# Designing a minibinder for a winged helix-turn-helix regulator

Our target is a bacterial winged helix-turn-helix transcriptional regulator.

Target sequence: MKPSPSTEDGLAWAPDPNATMGSLTGTLSSLLRIPFEAQASRVYKALATSGYPEIREAHGAVFRHLPLVGASVSDLARRAGMAKQSMGYLVDSLVSLGYLEIRKDPSDRRVNIVQMSPKGIEMMRIATDIGKRIENEWAERMGVVEMGSLRALLKLLASSIPDLANADADPETRPPADVSSN

Starting minibinder: MEEVEMSVETLVLTLKLYYEILVDNGDVDPEELGEKIEDITERAEEAETDEELYALAYEFADWIAEQ

A model of the two together, with the target as the first chain:
């Protein structure tokens, strides 16, 4: 049997067939998205083997935008930049699986507030731990000083973005009731 | 489905998660955050209504926003 090294060599110089316009442009958004998606993918795969096989990467949109006090589905959709119906589907799935709970807003009992259940809180703690381990692994490859500098610059960039910095921590801008959003 | 109430246990677990994240990120003074969480926790354990627990959660969220 003859080896066929020329076929593999021929494919070695071909353009990456999985390249996208995002991966090719090197825009800031694509540079941020690549490590974000890589970490998220690994976190959710590790969660599956850590006792949370029902949690999928799409569910991350809920947990990333859920404030401490909870939020309505309408508020979550707005925070995540998603259609209300799409966010509603994710929330309903997580409630059914026991990761989220629904309660009434005591100041307006017509409003349903989504919050994490104890099961959801424990899953998030484990997810955060996995994320820290991945970051440490990357620091070993790219340099601990370099990872520290990257974190500092990302924090500086985030503090320069006024609208996102206010969404999770300013309940005074939250509407008291979401009864008019149809 | 039955209406779910905010419990002291759920509030305390959430505050502990926030402690771990915020301290690890270096965004707040660990001593100040720990003192605030202890204060909220003690008052939550004395709360008699869901409205009181909800108000404590908003107080903590407001405090975080000021840091």
């Amino acid at each position: 049997m003859k080896p066929s090294p020329s076929t593999e060599d021929g494919l070695a110089w071909a353009p990456d067939p999985n390249a996208t316009m995002g991966s090719l442009t090197g825009t800031l958004s694509s540079l941020l998205r690549i490590p974000f998606e890589a970490q998220a993918s690994r976190v959710y795969k590790a969660l599956a083997t850590s006792g949370y096989p029902e949690i999928r990467e799409a569910h991350g949109a809920v947990f990333r935008h859920l404030p401490l006090v909870g939020a309505s589905v309408s508020d979550l959709a707005r925070r995540a930049g998603m259609a209300k119906q799409s966010m509603g589907y994710l929330v309903d799935s997580l409630v059914s699986l026991g990761y989220l709970e629904i309660r009434k807003d005591p100041s307006d009992r017509r409003v349903n507030i989504v919050q994490m259940s104890p099961k959801g809180i424990e899953m998030m703690r484990i997810a955060t731990d996995i994320g820290k381990r991945i970051e440490n692994e990357w620091a070993e490859r790219m340099g601990v000083v370099e990872m520290g500098s990257l974190r500092a610059l990302l924090k500086l960039l985030a503090s320069s973005i006024p609208d996102l910095a206010n969404a999770d921590a300013d309940p005074e801008t939250r509407p008291p009731a979401d009864v008019s959003s149809n | 489905m039955e209406e779910v109430e905010m419990s002291v246990e759920t509030l305390v677990l959430t505050l502990k998660l926030y402690y771990e994240i915020l301290v690890d990120n270096g965004d707040v003074d660990p001593e100040e955050l720990g003192e605030k969480i202890e204060d909220i926790t003690e008052r939550a354990e004395e709360a008699e209504t869901d409205e009181e627990l909800y108000a404590l959660a908003y107080e903590f969220a407001d405090w975080i926003a000021e840091q």

Every structure and every effect on binding here is a computational prediction, not a measurement.

## 1. T14H+Y54E

The predicted interaction between the target and the T14H+Y54E variant benefits. The starting binder cannot be placed reliably, but now we have an interface to examine. On binder helix 1, H14 rests against the target's L68, M116 and I121. On helix 3, E54 meets target P106 and forms a salt bridge with R103, although the like-charged D105 is close. Either mutation could be responsible, and we carry both forward in the parent sequence.

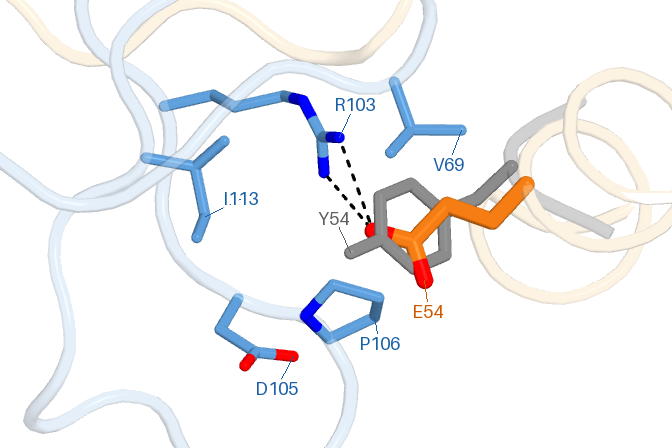
Y54E near target R103, D105 and P106, with the old side chain in gray, the new one in orange and target residues in blue. Here and below, any dashes link polar atoms that lie close in one sampled model; the text goes by what most predictions agree on, which may be fewer bonds.

## 2. L13K+D24T

Following L13K+D24T, this binder is expected to bind far more weakly. In the parent sequence, both positions lie on helix 1: L13 covers target P118 and I121, and D24 pairs with target K132. The variant has no dependable binding mode. Putting a charge on a hydrophobic patch and removing a salt bridge could each do harm, and we cannot separate the two.

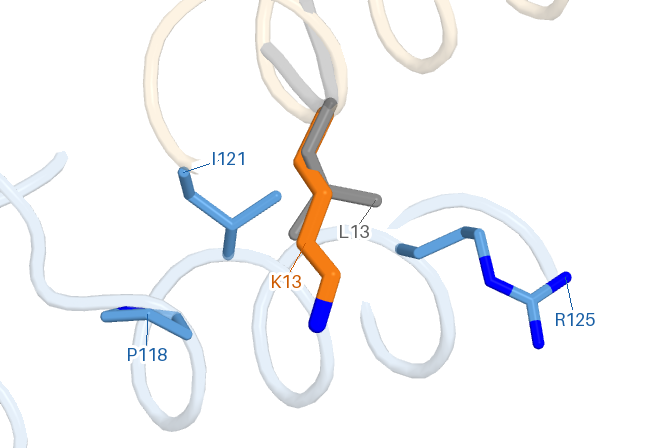
L13K beside target P118, I121 and R125.

## 3. T10V+Y18W

T10V+Y18W leaves us with a much weaker predicted binder. Before the change, T10 on helix 1 grazes target M116, P118 and I121, while Y18 leans on target L68. Afterwards, the binder's placement is uncertain. Perhaps tryptophan is too bulky, or the threonine hydroxyl matters. Notice that extra hydrophobicity beside a hydrophobic surface is no guarantee of a gain.

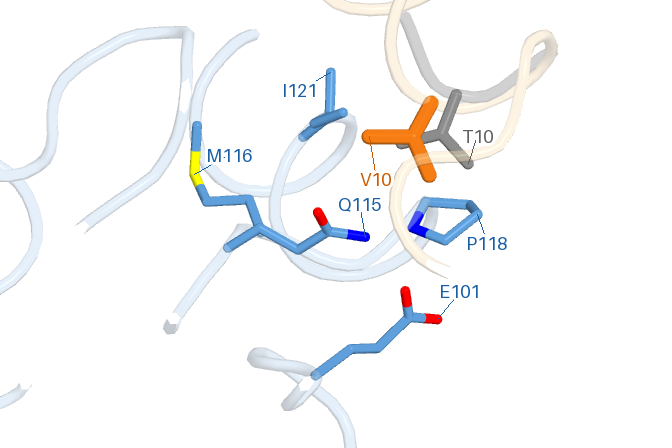
T10V near target M116, P118 and I121.

## 4. E54F

The modelled interaction between the target and the E54F variant suffers. The phenylalanine on helix 3 stays against target R103 and P106 and reaches V69, but cannot keep glutamate's salt bridge. Elsewhere, binder L17 gains target M124, while binder L11 and D50 lose target L68 and P106, respectively. In this setting, the new packing apparently fails to repay the losses, so E54 stays.

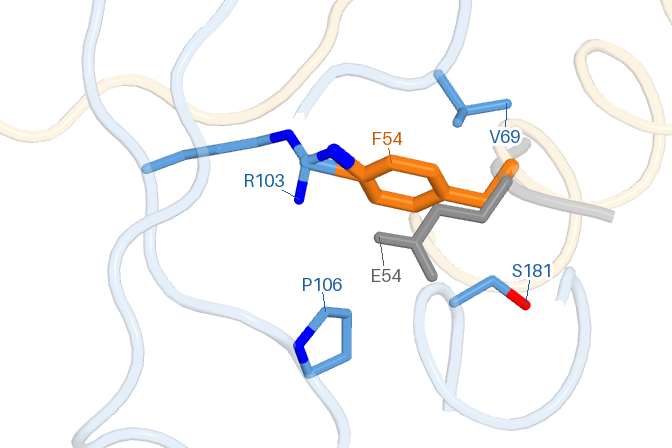
E54F with target V69, R103 and P106.

## 5. Y58R

With Y58R, the binder is predicted to bind more strongly. Tyrosine on helix 3 sits against target V69, whereas arginine only brushes it. Binder E54 also loses its packing against target R103, but binder E3 gains a salt bridge to target K104. That distant pairing may contribute, since the local contacts do not explain the improvement. Y58R joins the parent sequence.

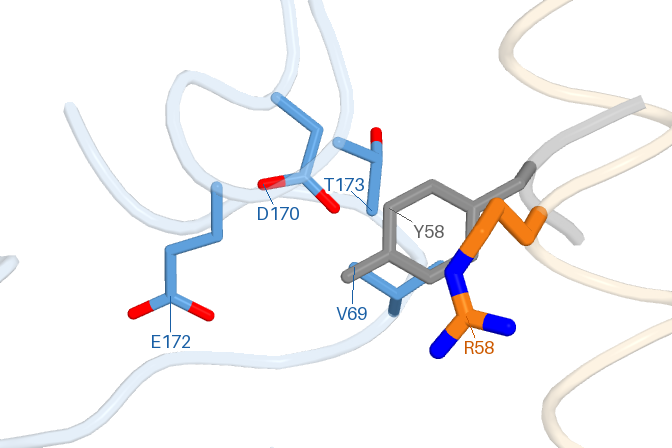
Y58R near target V69, D170 and E172.

## 6. A57R

A57R makes for a weaker binder in the prediction. The small alanine on helix 3 nestles against target L68. Arginine lies against target V69 instead and brings its positive charge near R103. The binder shifts, and its E3 and V4 let go of target K104 and E101. Repulsion and added bulk are plausible causes, and we keep alanine.

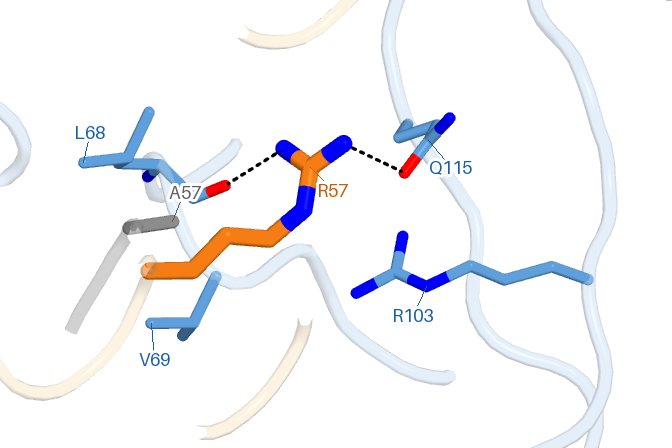
A57R among target L68, V69, R103 and Q115.

## 7. R58Q

The computed interaction between the target and the R58Q variant is essentially unaffected. Glutamine makes fuller contact with target V69 than arginine does, and binder E54 again packs against target R103. Because a neutral polar side chain does about as well, positive charge seems unnecessary here. With no clear gain, the parent sequence keeps R58.

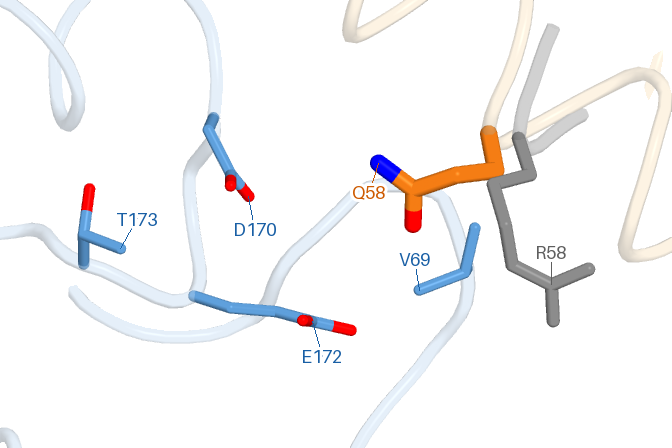
R58Q near target V69, D170 and E172.

## 8. M6H

Following M6H, this binder is expected to bind about as strongly as before. Methionine on helix 1 touches target R103; histidine instead hydrogen-bonds to target E101 and rests against P118. Meanwhile the binder moves, breaking the contacts of its E3 with target K104 and its V4 with target E101. Gains and losses may simply cancel, and the parent sequence stands.

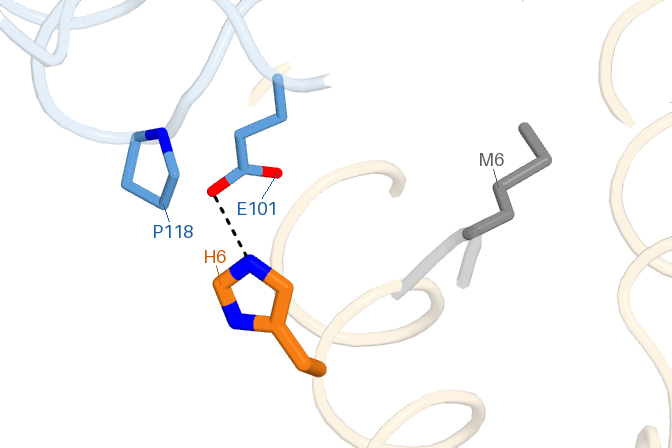
M6H beside target E101 and P118, with the old binder superimposed on the new pose.

## 9. R58G

R58G leaves the design a weaker predicted binder. Arginine and glycine both only skim target V69, so the contacts tell us little. A likely explanation lies in the backbone: arginine and glutamine are comfortable in a helix, whereas flexible glycine may loosen helix 3. We retain R58.

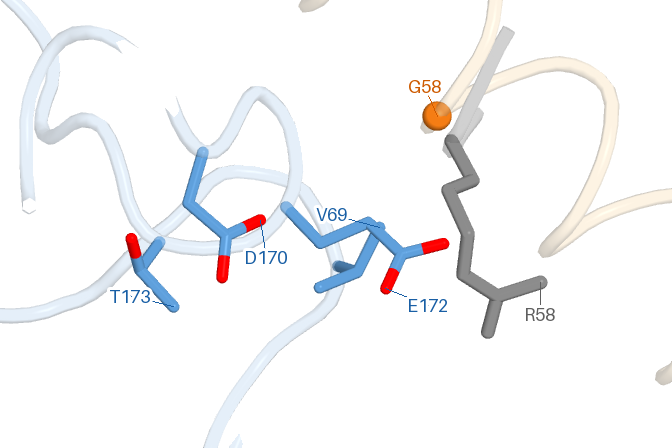
R58G near target V69, D170 and E172.

## 10. I21L+D27L+E51A

The predicted interaction between the target and the I21L+D27L+E51A variant suffers badly. In the parent sequence, I21 on helix 1 meets target T128, D27 in a loop forms a salt bridge with target K155, and E51 on helix 3 lies against target P106. With all three changed, no reliable complex emerges. Leucine cannot replace that salt bridge, but altered packing at either other site could also be to blame.

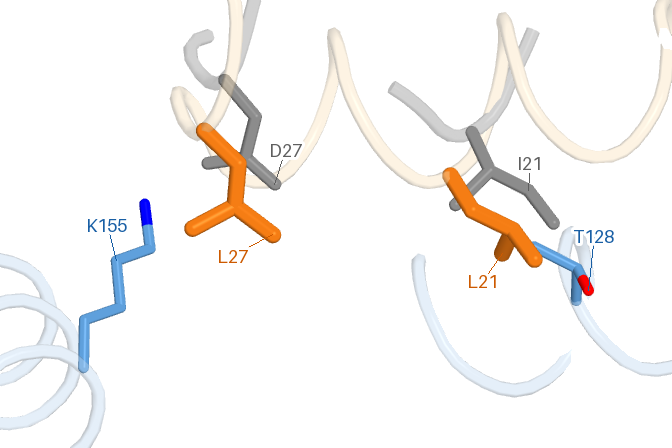
I21L and D27L with target T128 and K155.

## 11. M6H+H14L+A57R

Following M6H+H14L+A57R, this binder is modelled to bind more strongly. H6 again trades target R103 for P118 and a hydrogen bond to E101. L14 keeps histidine's contacts with target L68 and I121 but drops M116. R57 now preserves alanine's packing against target L68 and hydrogen-bonds to its backbone. The binder shifts, bringing its L17 onto target M124 and releasing target K104 and E101 from its E3 and V4.

Recall that on this same parent sequence, M6H alone is neutral and A57R alone is harmful. Leucine may suit the hydrophobic patch and let arginine settle differently, but we have no variant with H14L alone. All three go forward together.

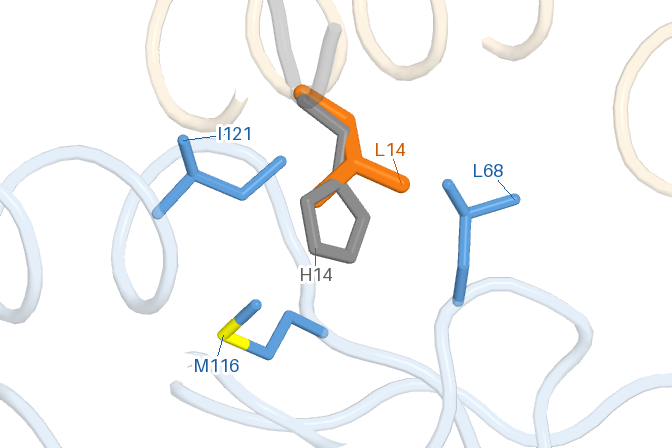
H14L among target L68, M116 and I121.

## 12. E54F

The computed interaction between the target and this E54F variant benefits greatly. Once more, phenylalanine gives up the salt bridge to target R103, removes a negative charge near D105, and stays against R103 and P106. This time it also reaches target I113, and binder S7 gains a hydrogen bond to R103.

Why the reversal from variant 4? The intervening mutations probably position the ring for better hydrophobic packing, while serine gives R103 another polar partner. A mutation's value depends on its background. F54 enters the parent sequence.

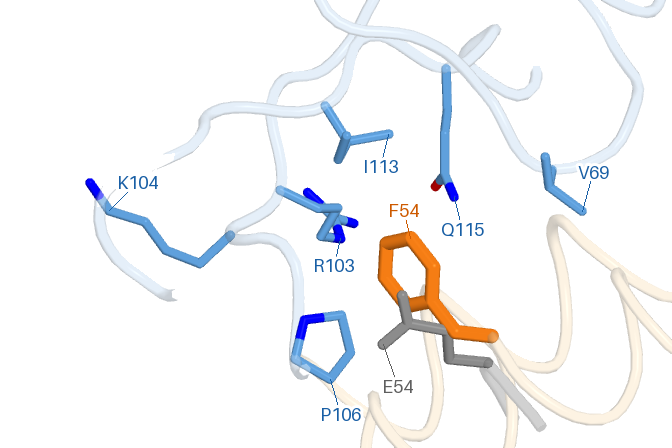
E54F with target R103, P106 and I113.

## 13. L17D

L17D leaves the binder far weaker in predicted affinity. Leucine on helix 1 spans target I121, M124 and R125, and aspartate keeps only R125. Even with that arginine nearby, a short, charged side chain seems a poor substitute for hydrophobic packing. A new contact between binder I21 and target T128 does not rescue it.

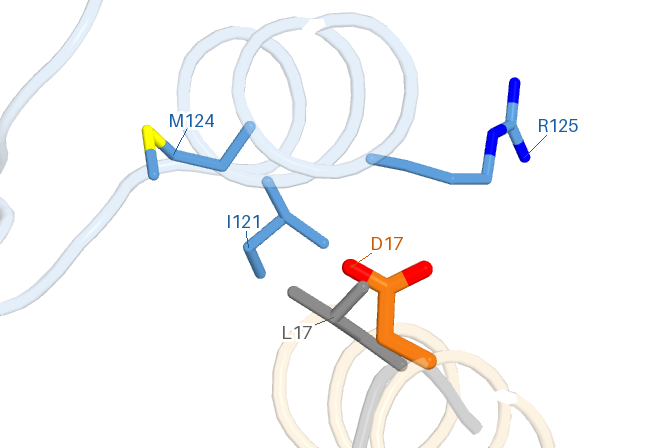
L17D beside target I121, M124 and R125.

## 14. F54Y+R57A+R58Y

The modelled interaction between the target and the F54Y+R57A+R58Y variant suffers severely. Along helix 3, Y54 loses target I113. A57 gives up the backbone hydrogen bond to target L68 and the contact with Q115, only grazing L68 and V69. Y58 keeps target V69 and adds P175. The binder also moves, separating its S7 from target R103 and its T10 from target P118. These losses could all matter, so we cannot single out one mutation.

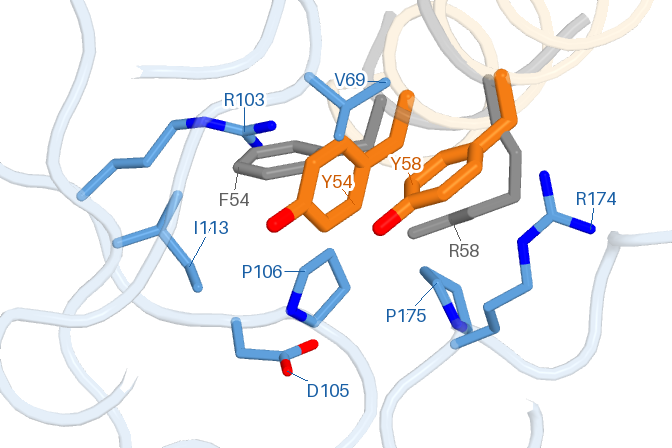
F54Y and R58Y with target V69, R103, P106, I113 and P175.

## 15. E32A

After E32A, the binder is predicted to bind about as strongly as before. This position is on helix 2, and neither side chain makes lasting contact with the target, which probably explains the indifference. Binder E20 goes from a salt bridge with target R125 to simple packing, without evident cost. We keep E32.

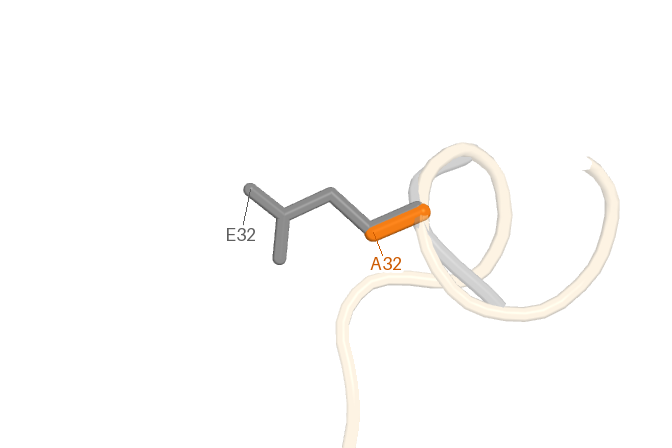
E32A, with no target residue close enough to be drawn.

## What the target wants

Our best design is variant 12, which carries M6H+T14L+Y54F+A57R+Y58R relative to the start. It has a confidently modelled interface and is predicted to bind far better than the starting minibinder.

Final sequence: MEEVEHSVETLVLLLKLYYEILVDNGDVDPEELGEKIEDITERAEEAETDEELFALRREFADWIAEQ

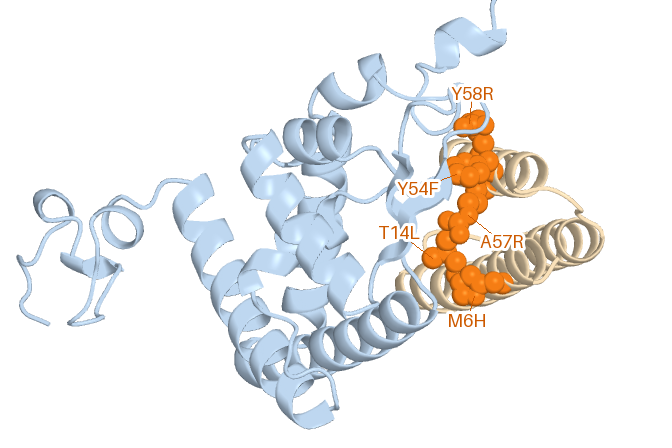
The final complex, with the target in pale blue, the binder in pale orange and side chains that differ from the start as orange spheres.

On binder helix 1, the predictions favor a hydrophobic face: L13, L14, L17 and Y18 together cover target L68, P118, I121 and M124. Polar partners flank that face. At one end, binder H6 and S7 hydrogen-bond to target E101 and R103. At the other, the binder's acidic E20, D24 and loop residue D27 pair with target R125, K132 and K155, though their individual worth is untested.

On helix 3, they favor phenylalanine at 54, reaching target P106 and I113, and arginine at 57, bonding to the backbone of target L68. Both preferences appear in the company of binder H6 and L14, and both mutations hurt when made alone in earlier backgrounds. Position 58 seems to want a polar, helix-friendly side chain such as arginine or glutamine.

The predictions argue against putting charge into the hydrophobic face, most clearly at 17, and against glycine at 58. More tentatively, since the evidence comes from combined mutations, they discourage removing the acids at 24 and 27 or enlarging the ring at 18.